Designing a minibinder against Escherichia coli PgaA

The site on the outer membrane protein PgaA poses a problem of mixed chemistry. Its largely helical surface sets aromatic and aliphatic side chains among lysines, arginines and glutamates, so a binder has to cover oily patches while accommodating the charges beside them. The structures here are models, and every effect on binding is a prediction drawn from them rather than a measurement.

Target sequence: MPTRSESERYAIADRALAQYAALEILWHDNPDRTAQYQRIQVDHLGALLTRDRYKDVISHYQRLKKTGQIIPPWGQYWVASAYLKDHQPKKAQSIMTELFYHKETIARIYPMKNLRISFTATWRVKIIRAR

Starting binder, a helical protein of 89 residues: SKIKELFIKLGEALKKGDLVEFMRTRKELVEELKKMKEKYGEEEFLERMLEIVLKTFDYIEENYDPADAFLMVVFVIPTAKEIVEEMEN

Structure prediction before any mutation:
């Protein structure tokens, strides 16, 4: 049975999944919403992983790959994590290898200092809540 | 610190695509973080964790190619979060 903290996390993930389902229908094949459609497809991976739906993360990832959509590094992390938890470590390894193959392109998109700032802010919230 | 060394080793395993080393290192990291949380309690554990991770970022930025450094850092973040969440249960 999930803990109280896990129940809150699952509820947030379930709301996100319902919203993604609705937005996918609304924005599917809409040329004015292509960027939004692509973004929610990536966020969908995270919500499925949060809900412990590892096989669904993997299936969704495979569909995204067929479209040629670029999956950002946090999306690829989510997929690698799903493969590990689904007991497919070689597939997870392949994702990590592919991610590093494209590392220079990815690094141009995200400045290192933004990762540091975001982590620090997120972690200080955890510290404040522990008080 | 040993925890900083383990985070760097974790990043190196990712860079090599060495999943066996990654999982072994992650297990060691869980063990060391549990010791730190047990010793200091939750608030101080989180404070020390922040300091160690930021020092790890400093080391990685100073000692690795920028693109390698970026990916090593981007994976330390979710790994740290996942381990702390595991320890809450």
């Amino acid at each position: 049975m999930p803990t109280r903290s896990e129940s809150e996390r699952y509820a947030i993930a379930d709301r996100a999944l319902a919203q993604y389902a609705a937005l996918e229908i609304l924005w599917h094949d809409n040329p004015d919403r292509t960027a939004q459609y692509q973004r929610i497809q990536v966020d969908h991976l995270g919500a499925l992983l949060t809900r412990d739906r590892y096989k669904d993360v993997i299936s969704h990832y495979q569909r995204l790959k067929k479209t040629g959509q670029i999956i950002p590094p946090w999306g690829q992390y989510w997929v690698a994590s799903a493969y590990l938890k689904d007991h497919q470590p070689k597939k997870a390894q392949s994702i990590m290898t592919e991610l590093f193959y494209h590392k220079e392109t990815i690094a141009r998109i995200y400045p290192m200092k933004n990762l540091r700032i975001s982590f620090t802010a997120t972690w200080r919230v955890k510290i404040i809540r522990a008080r | 610190s040993k925890i900083k060394e383990l985070f760097i080793k974790l990043g190196e395993a990712l860079k090599k695509g060495d999943l066996v080393e990654f999982m072994r290192t992650r297990k060691e990291l869980v063990e060391e973080l549990k010791k730190m949380k047990e010793k200091y309690g939750e608030e101080e554990f989180l404070e020390r964790m922040l300091e160690i991770v930021l020092k790890t970022f400093d080391y990685i930025e100073e000692n690795y190619d920028p693109a390698d450094a970026f990916l090593m850092v981007v994976f330390v973040i979710p790994t740290a979060k996942e381990i702390v969440e595991e320890m809450e249960n």

Each round makes one or more replacements in the binder and compares the result with the incumbent, the best design so far.

Round 1 makes F70N in helix 4, where the phenylalanine lies against target I106, A107, Y110, M112 and L115. The prediction flags a possible affinity gain, and the variant becomes the incumbent. N70 keeps only A107 of those packing partners but hydrogen bonds to the backbone of target Y110. A small amide may suit the exposed backbone of this loop better than a bulky ring does.

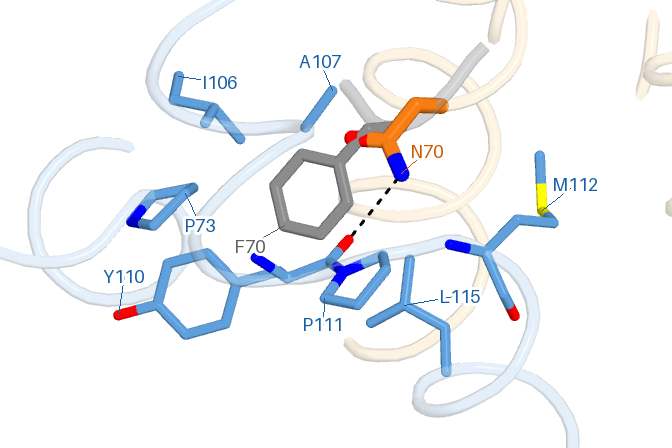
F70N near target I106, A107, Y110, M112 and L115, with the old side chain gray, the new one orange and target residues blue. Each close-up shows one of several predicted models, with close polar atoms joined by dashes; the text follows the consensus of the predictions, so the two can differ.

Round 2 pairs L50Q in helix 3 with L71P in helix 4. L50 rests on target F119 and W123, and L71 on target F100. For this variant, modeled binding probably deteriorates, and the incumbent stays. Q50 hydrogen bonds to the target's T120 backbone and keeps W123 but leaves F119, while P71 touches target F100 and K103. Reduced hydrophobic cover or a proline-strained helix could be responsible.

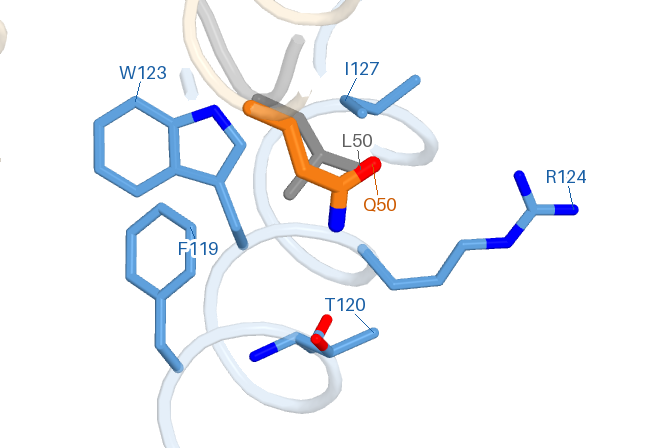
L50Q beside target F119, T120 and W123.

Round 3 combines L19F and L46P. L19, in helix 2, touches target A92 and M96. L46, in helix 3, meets target W123, K126 and I127, with a backbone hydrogen bond to W123. In silico, the pair should sharply lower affinity, and it is discarded. No reliable bound structure emerges. Proline lacks the amide hydrogen a helix needs, and phenylalanine may crowd its site, but the two effects cannot be separated.

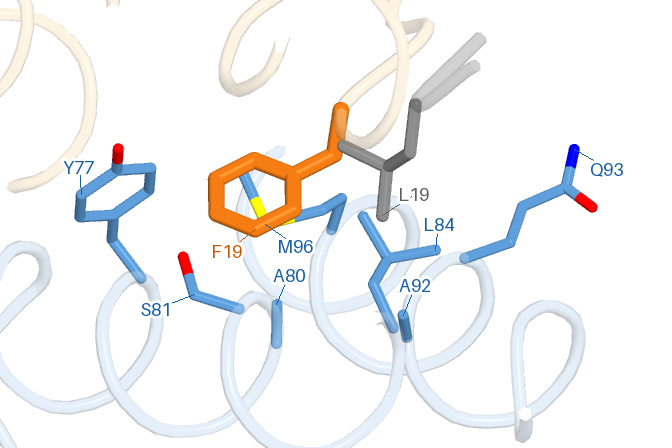
L19F laid onto the earlier design's pose, near target A92, Q93 and M96.

Round 4 tests E88R near the end of helix 4, where the glutamate forms a salt bridge with target K126. The prediction flags a possible large affinity loss, so E88 stays. The model cannot place this variant with confidence. Charge reversal is the likely cause, since it turns attraction to the lysine into repulsion.

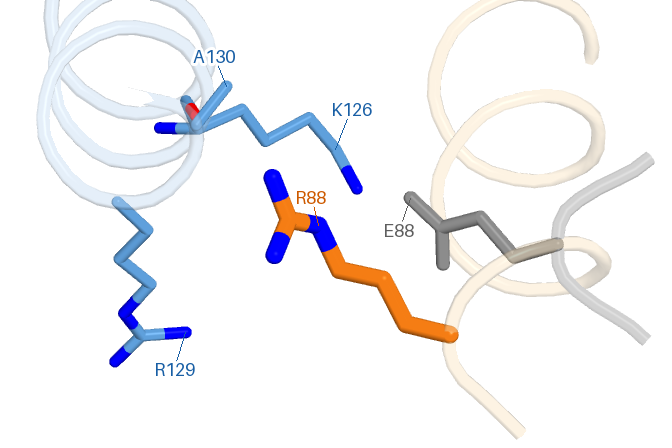
E88R laid onto the earlier design's pose, near target K126, R129 and A130.

Round 5 makes V74M and T79I in helix 4. V74 contacts target P73 and L115, while T79 only grazes target Y77. For this variant, predicted binding probably improves, and both replacements join N70 in the incumbent. M74 keeps the valine's partners and reaches target I106 and Y110, which F70 once covered, and I79 settles against the Y77 ring. Both plausibly bury more nonpolar surface, though neither is tested alone.

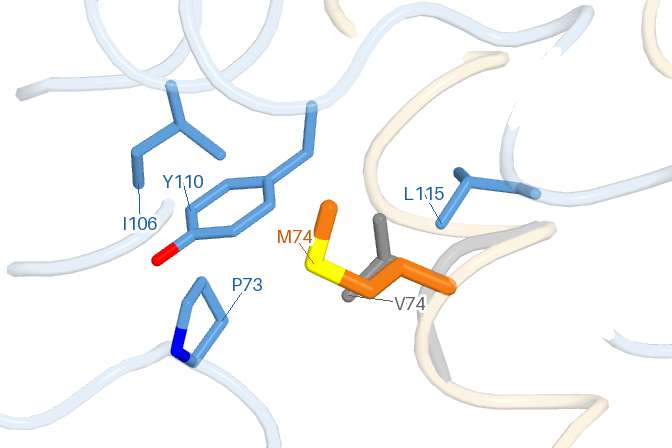
V74M among target P73, I106, Y110 and L115.

Round 6 tries I77L and K81P, also in helix 4. I77 sits on target L115 and F119, and K81 lies along target T122 and W123. In silico, the pair should lower affinity, and the incumbent holds. L77 keeps the same partners, whereas P81 retains only W123, and neighboring binder A80 loses its contact with that tryptophan. Helix distortion by proline is the more obvious suspect, but the leucine may contribute.

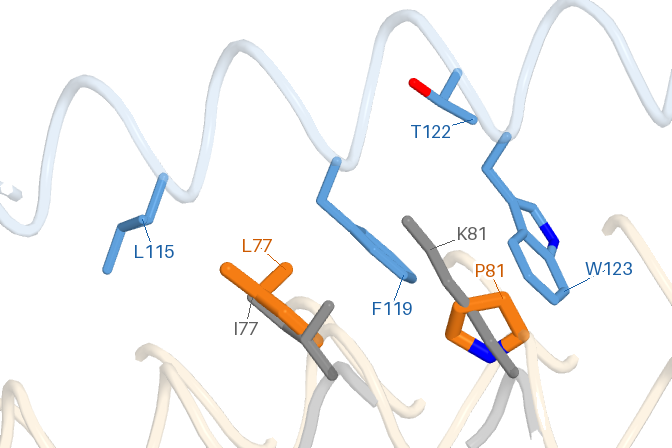
I77L and K81P with target L115, F119, T122 and W123.

Round 7 brings F75H and I79L to the same helix. F75 nestles among target P73, Y77, M96, L99 and F100, and I79 touches target Y77. The model flags a possible large affinity loss, and neither is kept. L79 still meets the tyrosine, but H75 only brushes target Y77, M96 and L99. The smaller, more polar ring probably fills this hydrophobic hollow poorly, although its effect is not isolated.

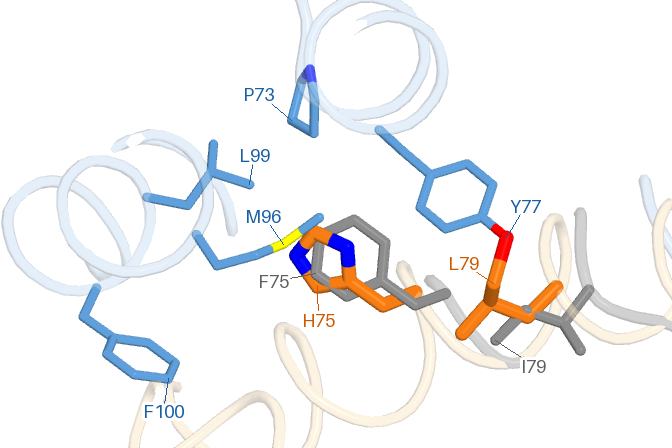
F75H and I79L with target P73, Y77, M96, L99 and F100.

Round 8 makes A67E in helix 4, where the alanine sits against target K103 and E104. For the A67E variant, computed binding probably deteriorates, so alanine remains. E67 touches both residues but brings its negative charge close to E104. That repulsion seems to outweigh any benefit from the nearby lysine.

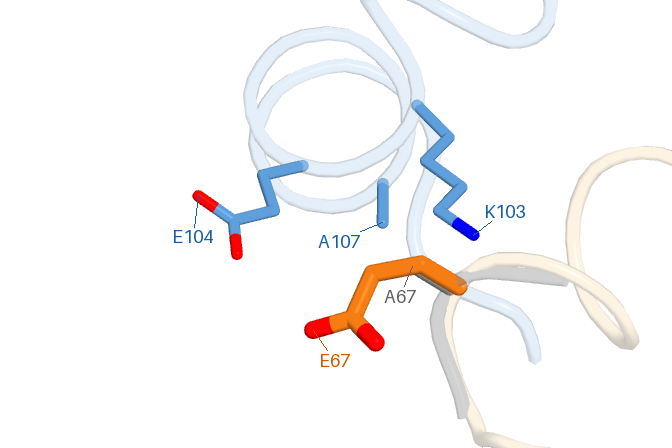
A67E beside target K103, E104 and A107.

Round 9 couples E43N with M74E. E43, in helix 3, forms a salt bridge with target R131, and M74 lies among target P73, I106, Y110 and L115. In silico, the pair should greatly lower affinity, and it is set aside. No dependable pose is found. One replacement removes an ion pair and the other puts a carboxylate in largely nonpolar surroundings, and either could be costly.

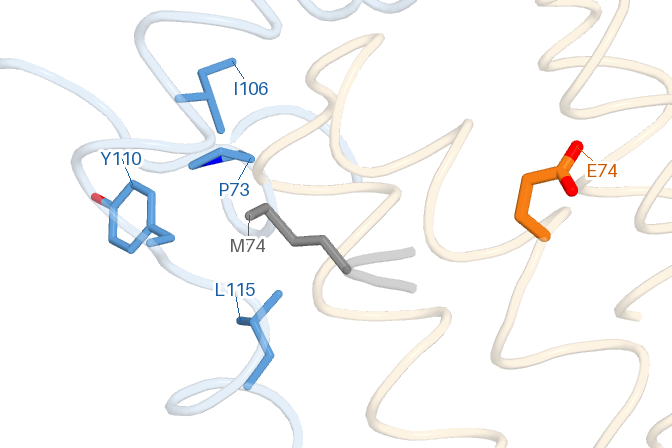
M74E laid onto the earlier design's pose, among target P73, I106, Y110 and L115.

Round 10 takes M74E at that same pocket together with D58E in helix 3, where the aspartate pairs with target R116. The prediction flags a possible large affinity loss, leaving the incumbent in place. Again the complex cannot be modeled with confidence. M74E is common to this round and the previous one, which suggests that the pocket resists giving up a hydrophobic occupant for a charged one.

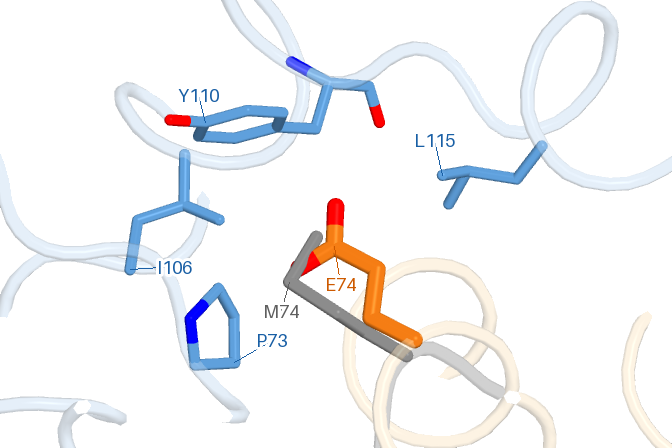
M74E with target P73, I106, Y110 and L115.

Round 11 joins D58E to A69D. D58 holds its salt bridge to target R116, while A69, in helix 4, hardly reaches target M112. For this variant, modeled binding probably deteriorates severely, and it is dropped. E58 loses the bridge and only skims the arginine, and D69 presses against the methionine. The longer acid may be misaligned, and aspartate is both a poor helix former and an awkward partner for a nonpolar side chain.

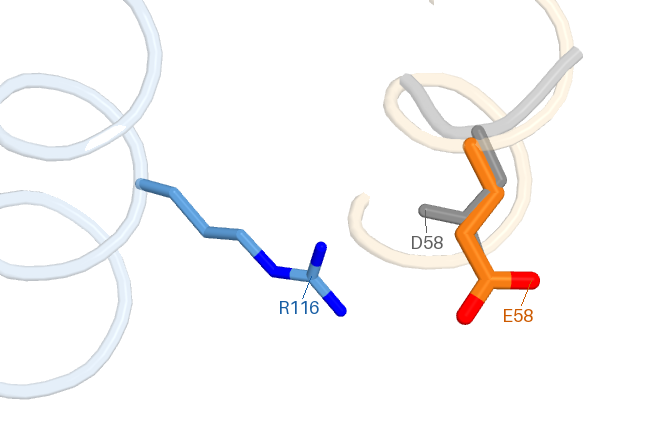
D58E next to target R116.

Round 12 makes L71G and I79L. L71 now contacts target F100, K103 and I106, and I79 rests on target Y77. In silico, the pair should lower affinity substantially, so the incumbent stands. The variant has no convincing bound pose. Glycine removes the leucine's packing and loosens the helix, which could explain this. However, I79L also appears in round 7 and cannot be assumed harmless.

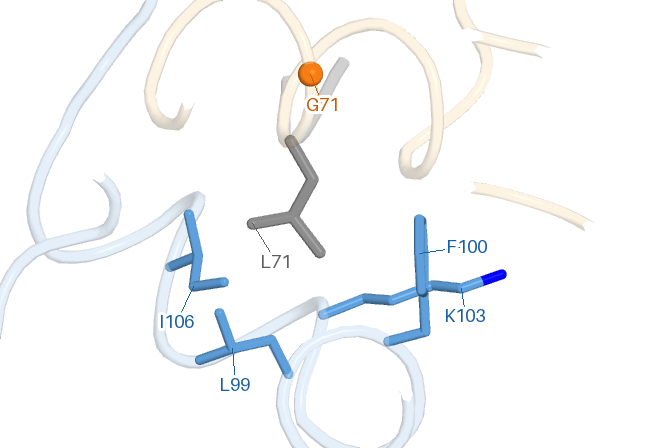
L71G near target L99, F100, K103 and I106.

Round 13 combines D58E, at the salt bridge to target R116, with A67E, beside target K103 and E104. The model flags a possible affinity loss, and neither is adopted. E58 makes no lasting target contact, and E67 again approaches the like charge of E104. A67E alone gives a similar outcome, so the cost of D58E is unclear. The milder result here does suggest that A69D accounts for much of the drop in round 11.

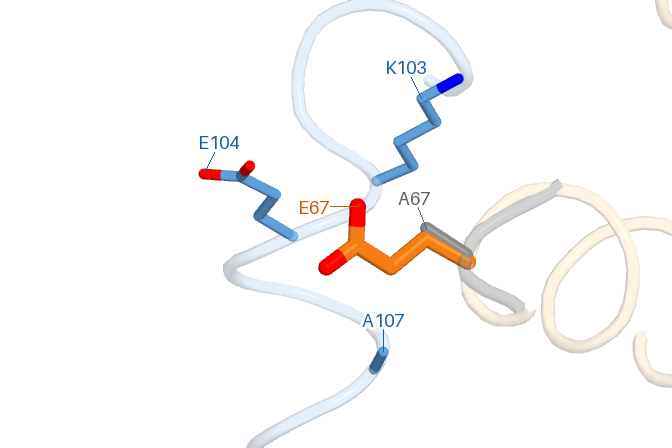
A67E with target K103, E104 and A107.

Round 14 tests V53I in helix 3, where the valine touches target F119. For the V53I variant, predicted binding probably persists about unchanged, and the incumbent keeps its valine. I53 meets the same ring and gains no partner, so the extra carbon apparently adds little.

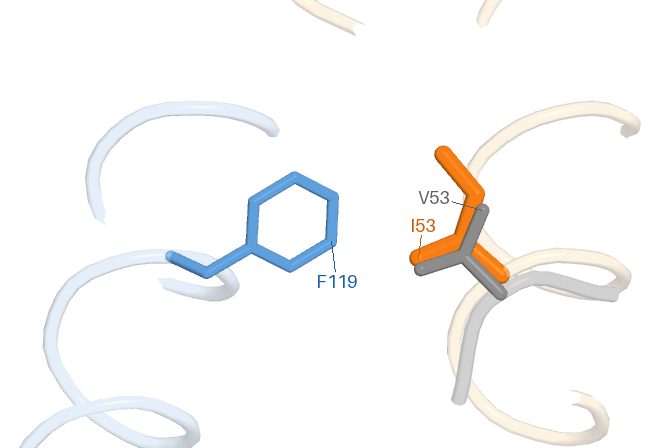
V53I against target F119.

Round 15 makes A69L and K81A in helix 4. A69 is at the fringe of target M112, and K81 runs along target T122 and W123. In silico, the pair should lower affinity markedly, and it is not retained. No trustworthy pose is available to show why. Alanine gives up the lysine's long aliphatic stem, and leucine may be too large for position 69. Both positions also feature in earlier predicted losses, always with a second replacement.

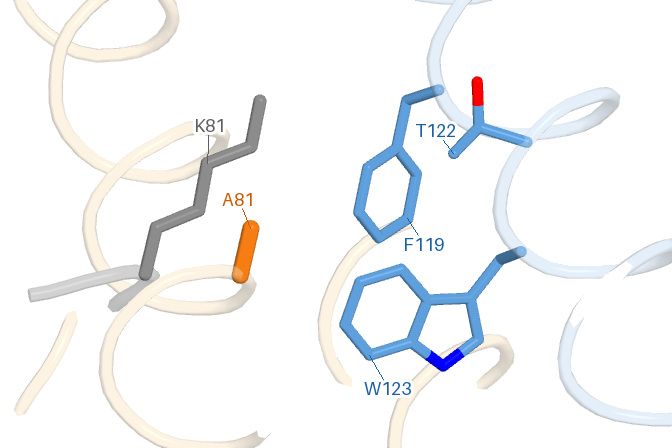
K81A near target F119, T122 and W123.

Round 16 pairs L54E in helix 3 with P78I in helix 4. L54 makes only glancing contact with target R116, F119 and T120, and P78 touches target Y77. The prediction flags a possible affinity gain, and the variant becomes the incumbent. E54 hydrogen bonds to target T120, while I78 spans target W74 and Y77. The new polar contact, the wider aromatic packing and the removal of a helical proline may all help, in unknown shares.

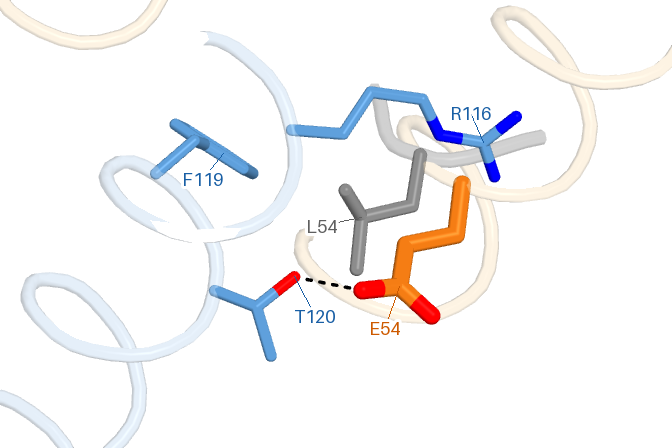
L54E beside target R116, F119 and T120.

The best design overall carries L54E, F70N, V74M, P78I and T79I. It has a confidently modeled interface and is predicted to bind far better than the starting design.

Final binder: SKIKELFIKLGEALKKGDLVEFMRTRKELVEELKKMKEKYGEEEFLERMLEIVEKTFDYIEENYDPADANLMVMFVIIIAKEIVEEMEN

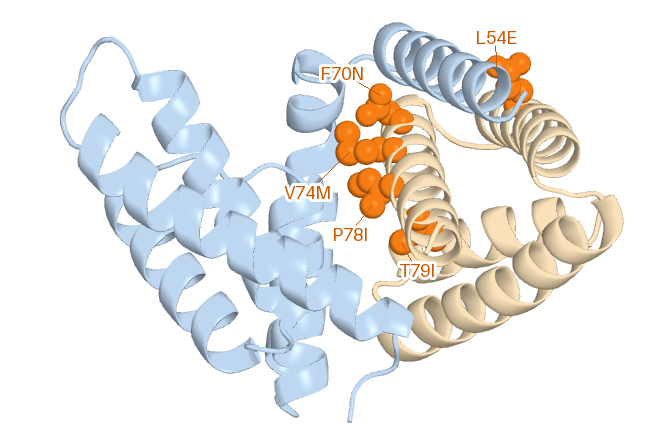
The final complex, with the target pale blue, the binder pale orange and side chains that differ from the start as orange spheres.

The predictions favor a hydrophobic face on binder helices 3 and 4. On helix 4, that means leucine at 71 against target F100 and I106, methionine at 74 reaching target Y110 and L115, phenylalanine at 75 by target M96 and L99, and isoleucines at 78 and 79 on target Y77. Binder L46, L50, I77 and the stem of K81 cover the patch around target F119 and W123, with valine or isoleucine serving about equally at 53. Binder L14 and L19 extend the cover to target F100 and M96.

Polar groups are favored where they have a specific partner: binder N70 with the target's Y110 backbone, E54 with target T120, and E88 with target K126. The best model also keeps binder E43 and E47 paired with target R131, D58 and E61 with target R116, and D68 with target K103.

The clearest things to avoid, according to the predictions, are a positive charge at binder position 88 and an acid at 67. Evidence from paired replacements also argues against charge at 74, histidine at 75, larger residues at 69, a shortened side chain at 81, and new prolines or glycines in the contacting helices.